Student: The target is glucose-inhibited division protein B from a Thermoleophilaceae bacterium.

Target sequence: MLDALSGVEVPEVCSAERIADVGAGAGFPGLVLAIELPGAQVDLVESARRKADLIGRLIEAAAIPNARPVRARAEEWAAGEGAGAYDVVTARAVGPLAVLAEYAAPLLREGGVLVAWKGTVSEEEDAGGRRAAVELGLAPRDPLAVKPFPEARDRRLYVYEKTGPTPSRYPRRPGIAGKRPL

Starting minibinder: DNRLAKAFKRFFELLEKVMEETEDEDDEELNYFEELGEDLFGLFNRIVKKLERARKSGSEEERKKVEAESEKMLKKIRKALEFMSRYLRKRRQ

The two are predicted to dock like this:
Amino acid sequence: MLDALSGVEVPEVCSAERIADVGAGAGFPGLVLAIELPGAQVDLVESARRKADLIGRLIEAAAIPNARPVRARAEEWAAGEGAGAYDVVTARAVGPLAVLAEYAAPLLREGGVLVAWKGTVSEEEDAGGRRAAVELGLAPRDPLAVKPFPEARDRRLYVYEKTGPTPSRYPRRPGIAGKRPL
Amino acid sequence: DNRLAKAFKRFFELLEKVMEETEDEDDEELNYFEELGEDLFGLFNRIVKKLERARKSGSEEERKKVEAESEKMLKKIRKALEFMSRYLRKRRQ
Repeated sequence: MLDALSGVEVPEVCSAERIADVGAGAGFPGLVLAIELPGAQVDLVESARRKADLIGRLIEAAAIPNARPVRARAEEWAAGEGAGAYDVVTARAVGPLAVLAEYAAPLLREGGVLVAWKGTVSEEEDAGGRRAAVELGLAPRDPLAVKPFPEARDRRLYVYEKTGPTPSRYPRRPGIAGKRPL
Repeated sequence: DNRLAKAFKRFFELLEKVMEETEDEDDEELNYFEELGEDLFGLFNRIVKKLERARKSGSEEERKKVEAESEKMLKKIRKALEFMSRYLRKRRQ
């Protein structure tokens, strides 16, 4: 909840018309962003049926008109209706930066951004994410240090901007990014 | 003030873990946790709206009422966290 609000420190999030929250789980940060940004349409992309159904029930319980669950794998969504459709892709702590970048790049329009909520990231993960970003047509920005609540430590937003086309071989088949990160 | 938000965040973090570990299972306890999450999310948003309204009006009486509701919700969440944590520990064994 509080972590999700730090996303508005990224200018592209504040002005976004279309946001995809990838690997949304129970719907966070995407649901919080939908509440805070009523002018944005937020698609909560989650492949697990039970989680996607829960997202739908949460949307109804809080009356969030600008959010919807999308029951799909990120790779499948990016190969169809989600291709190049989003100003912002958000992701929270669901794997290495290289994996998040591969999920996000084909969803993003040129000029769009991936915003990833991470804790401490090793030099190896950061370097891997930066290398993957270049391959995918993304340009990494300097990480943004954030303190969403007083006890928070080592919280960062990793922002990768889509500055060029993503090669057509991406996204790879579902599951490959996770098993064999770039 | 941030106690409620922290407990709420912890609840959904734990619920996501439970859902991951019980993927595709028919489990009455999981159904209960999901329904509780639905109720808590709706209630949390109502409480936040009431607090904002009380701040704008400057009404101390309304603010105290909403803070009492917040305390009741916090107790409910803490009890739910205990149940979910115990549930996860039992599954690991």

All structures and binding effects here are computed predictions, so experiments might show something different.

So if I introduce E20->R + F44->K into the binder, does binding go down?

Tutor: Yes, predicted binding drops sharply. Originally, binder E20 forms a salt bridge with target K51, and F44 rests against target M1. The mutant cannot be placed reliably, perhaps because arginine repels K51 and lysine suits a greasy contact poorly. The starting design remains the current lead.

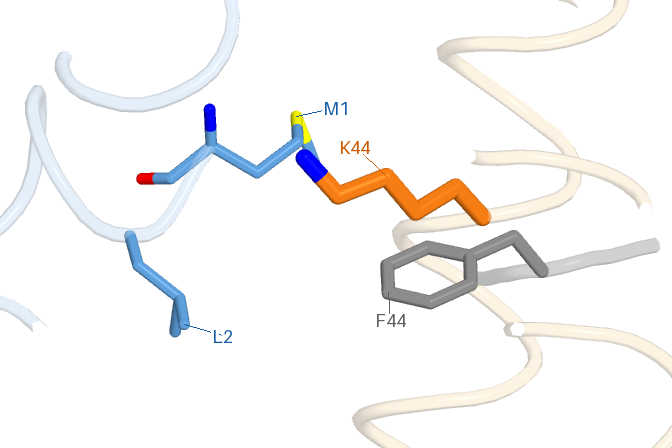
F44->K overlaid on the starting pose near target M1 and L2, with the old side chain gray, the new one orange and target residues blue. These views use one predicted model apiece and draw its polar contacts as dashes; the text goes by what most predictions agree on, which may be fewer bonds.

Student: Does E16->M + E34->V raise, lower or preserve binding?

Tutor: It lowers predicted binding greatly. M16 still touches target G25 and A26 but loses glutamate's hydrogen bond to the A26 backbone. V34 gives up salt bridges to target R50 and R57. Either polar loss could be responsible.

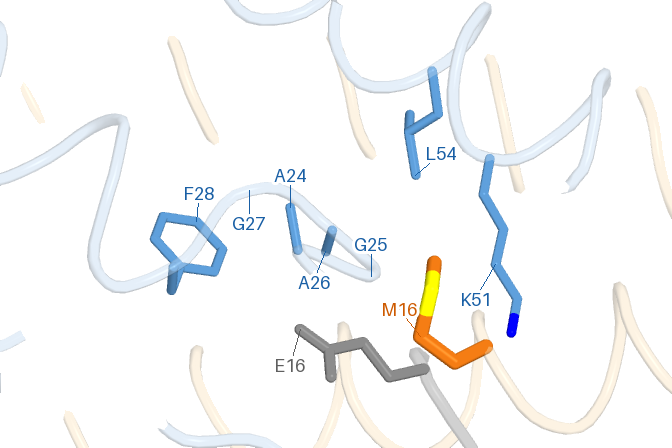
E16->M beside target G25, A26 and K51.

Student: True or false: compared with the current lead, F12->T + E13->A changes binding very little.

Tutor: False; modelled binding deteriorates badly. F12 lies against target F28 and L58, whereas the smaller threonine only grazes target A26 and F28. Position 13 has no lasting contact either way, so lost hydrophobic packing is the likelier cause.

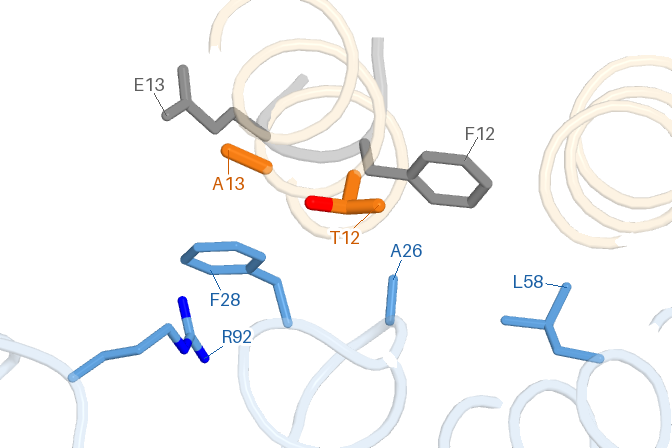
F12->T + E13->A with target A26, F28, L58 and R92.

Student: Will the target be bound less tightly after D27->S + N45->D?

Tutor: No, about equally tightly in the prediction. D27 only brushes target R50, so serine has little to lose, and D45 touches target A62 as asparagine does. Neither change is kept.

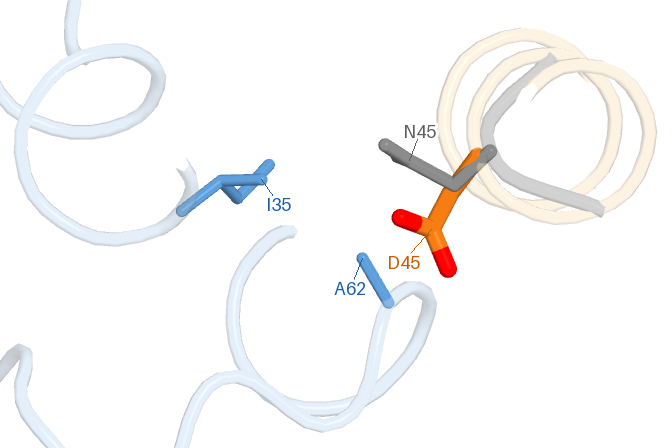
N45->D near target I35 and A62.

Student: Should I expect D27->N + L30->Y to leave binding intact, or change it?

Tutor: Expect a large change for the worse. L30 leans on target R50, which D27 grazes, and the mutant has no dependable bound arrangement. The bulkier tyrosine may crowd that spot, though its effect isn't isolated.

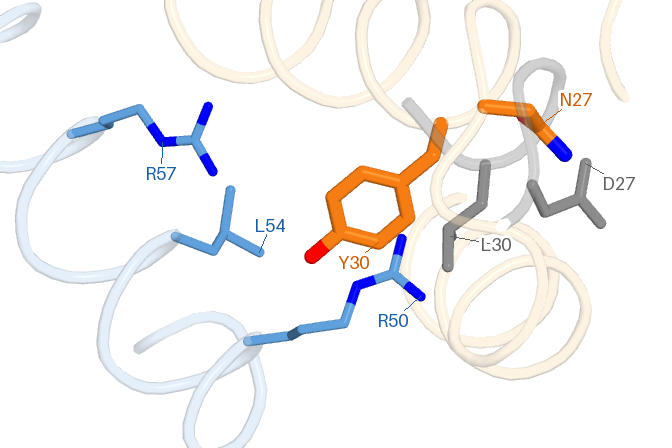
D27->N + L30->Y near target R50, L54 and R57.

Student: Choose one label for F8->I + E38->D: beneficial, detrimental or neutral.

Tutor: Strongly detrimental, as modelled. I8 loses the ring's contact with target M1, while D38 keeps the salt bridge to target R57. That suggests lost packing at position 8, although the shorter acid could contribute.

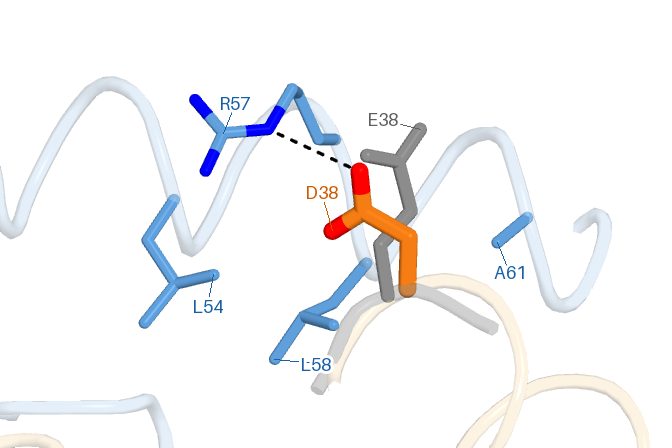
E38->D with target L54, R57, L58 and A61.

Student: If I introduce E20->W + G37->W, does binding go down?

Tutor: Yes, computed binding falls steeply, with no trustworthy placement for the mutant. W20 removes the charge that pairs with target K51. G37 sits just within reach of target L58, so a tryptophan there may not fit.

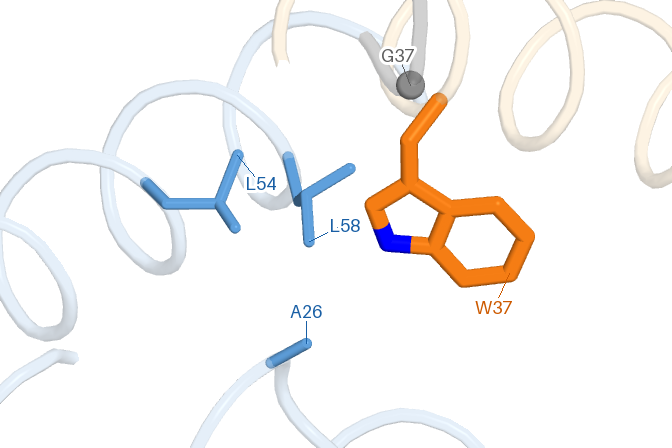
G37->W near target A26, L54 and L58.

Student: Does L30->I + F41->Y raise, lower or preserve binding?

Tutor: It lowers predicted binding. I30 keeps the contact with target R50. F41 nestles among target F28, L31, L58, A62 and I64. Tyrosine retains only L31 and L58 of these, while reaching target I35 and hydrogen-bonding to the target's G27 backbone. The new bond may not repay the disturbed packing.

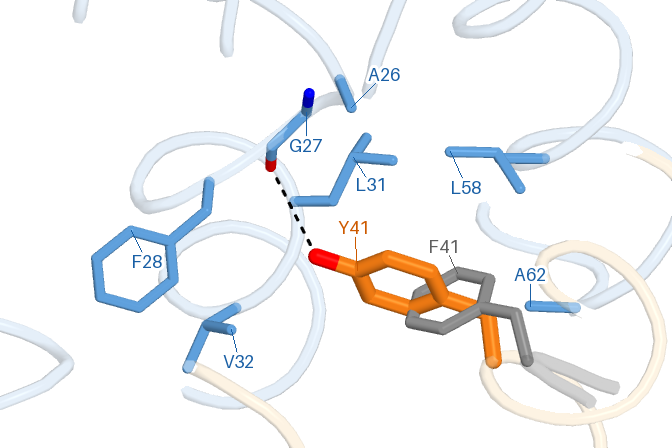
F41->Y among target G27, F28, L31, L58 and A62.

Student: True or false: E38->V + V48->S changes binding very little.

Tutor: False; predicted binding improves, and this mutant becomes the current lead. V38 loses the salt bridge to target R57 but still lies against it, and R57 pairs with binder E35 in place of E34. Valine may suit the arginine's hydrocarbon stem. Position 48 makes no persistent contact before or after, but I can't exclude a contribution.

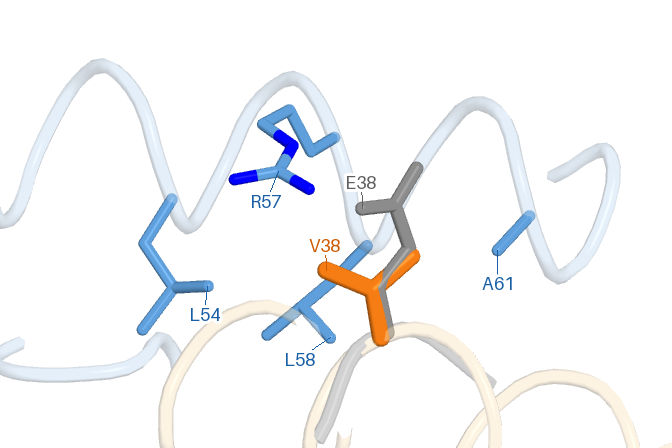
E38->V beside target L54, R57, L58 and A61.

Student: Will the target be bound less tightly after F12->M + E35->F?

Tutor: No, modelled binding is about equally tight, and the current lead stays. M12 preserves the packing with target F28 and L58, apparently supplying the greasy bulk that threonine lacks. F35 hardly reaches target R57, which suggests the lost E35 salt bridge is dispensable.

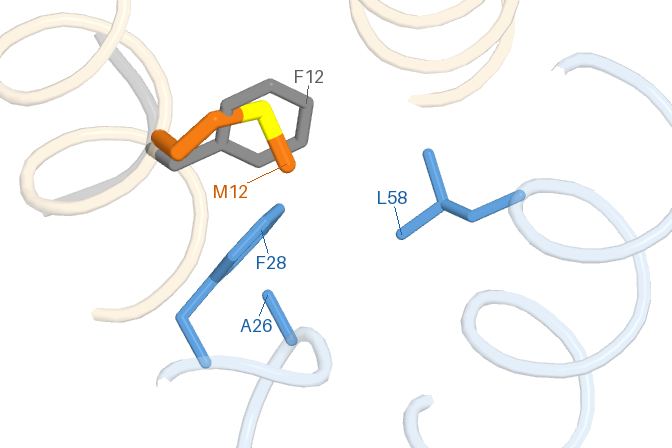
F12->M beside target A26, F28 and L58.

Student: Should I expect E34->D + V38->S to leave binding intact, or change it?

Tutor: Expect it to become much worse. D34 still pairs with target R50 and S38 still touches target R57, but binder N31 loses its hydrogen bond to R50, and binder E35 its bridge to R57. A shorter acid and a less hydrophobic neighbor may hold these arginines less well.

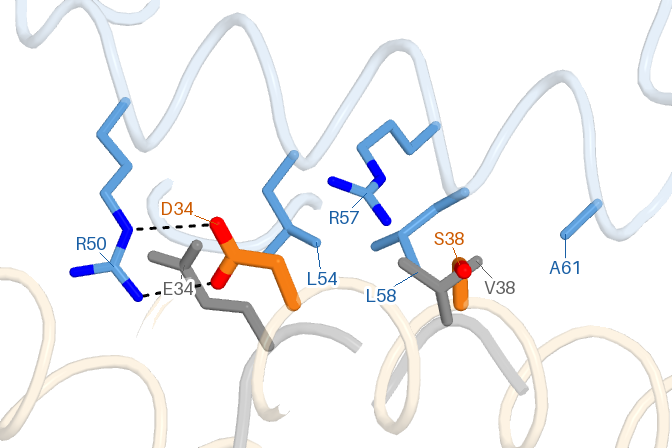
E34->D + V38->S with target R50, L54 and R57.

Student: Which label fits E35->Q + N45->V: beneficial, detrimental or neutral?

Tutor: Beneficial in the prediction, so both changes join the current lead. Q35 replaces the salt bridge to target R57 with a hydrogen bond, and binder E34 regains its bridge to R57. V45 stays against target A62 but gives up the backbone hydrogen bond that N45 makes in the previous lead. The gain could come from the rearranged pairing, the more hydrophobic contact, or both.

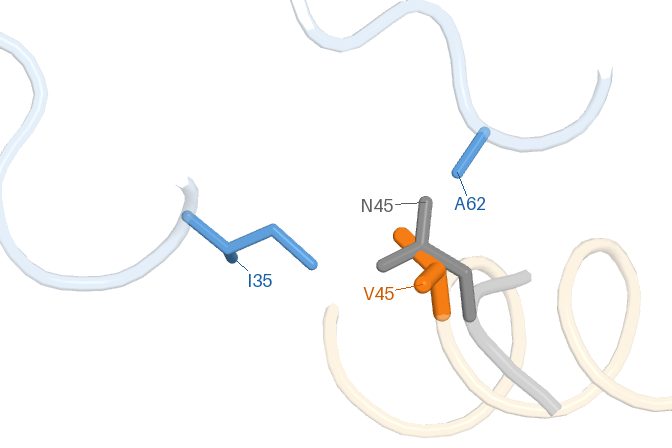
N45->V near target I35 and A62.

Student: So if I introduce R3->E + E20->D, does binding go down?

Tutor: No, predicted binding holds about steady, and neither change is adopted. D20 keeps the salt bridge to target K51. R3 has no regular partner, while E3 approaches the like-charged target E151 without an evident net cost.

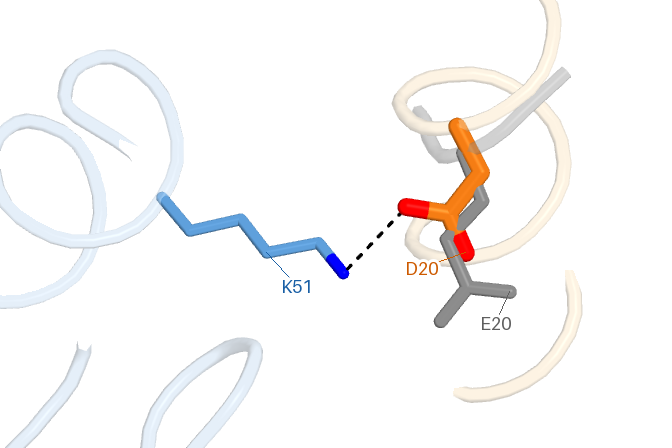
E20->D beside target K51.

Student: Does R10->Q + L43->E raise, lower or preserve binding?

Tutor: It roughly preserves computed binding, leaving the current lead in place. Neither position consistently touches the target before or after, which probably explains the tolerance, even though binder E25 loses a salt bridge to target R49.

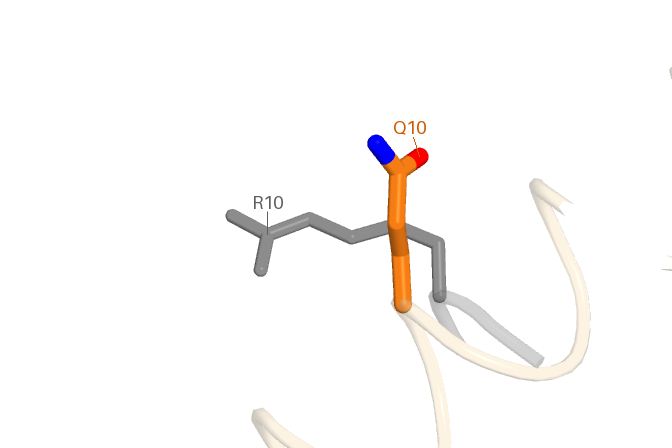
R10->Q, with no target residue close enough to draw.

Student: True or false: E20->D + E25->D changes binding very little.

Tutor: True, as predicted, so the mutant isn't carried forward. D20 again pairs with target K51. D25 keeps the bridge to target R49 and the backbone hydrogen bond to target R50, and adds a bridge to R50. An extra ion pair need not bring a net gain.

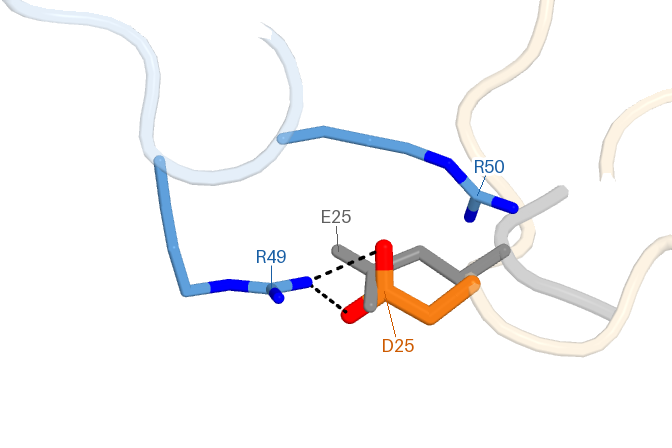
E25->D beside target R49 and R50.

Student: Which design is best overall?

Tutor: The one carrying E35->Q + E38->V + N45->V + V48->S. It is predicted to bind far better than the start, with a confidently modelled interface.

Final sequence: DNRLAKAFKRFFELLEKVMEETEDEDDEELNYFEQLGVDLFGLFVRISKKLERARKSGSEEERKKVEAESEKMLKKIRKALEFMSRYLRKRRQ

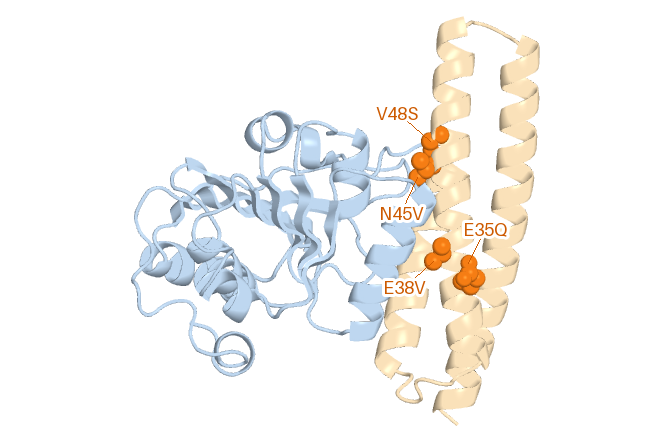
The final complex, with the target pale blue, the binder pale orange and side chains that differ from the start as orange spheres.

Student: What does this target want from a binder?

Tutor: The predictions favor a hydrophobic center bordered by acids, though paired changes make each position's role an inference. Binder F41 and a large nonpolar residue at 12, phenylalanine or methionine, cover target F28 and L58. Binder F8, M19, L30 and F44 extend the packing.

Around them, binder E16 engages target R92 and the A26 backbone, either acid at 20 meets target K51, and either acid at 25 meets target R49. Binder E34 spans target R50 and R57. The favored combination also puts V38 and Q35 against target R57, and V45 against target A62.

The predictions argue against shrinking binder positions 8, 12 or 34, removing the acids at 16 or 20, placing large rings at 30 or 37, using a short polar residue at 38, or making 41 or 44 more polar.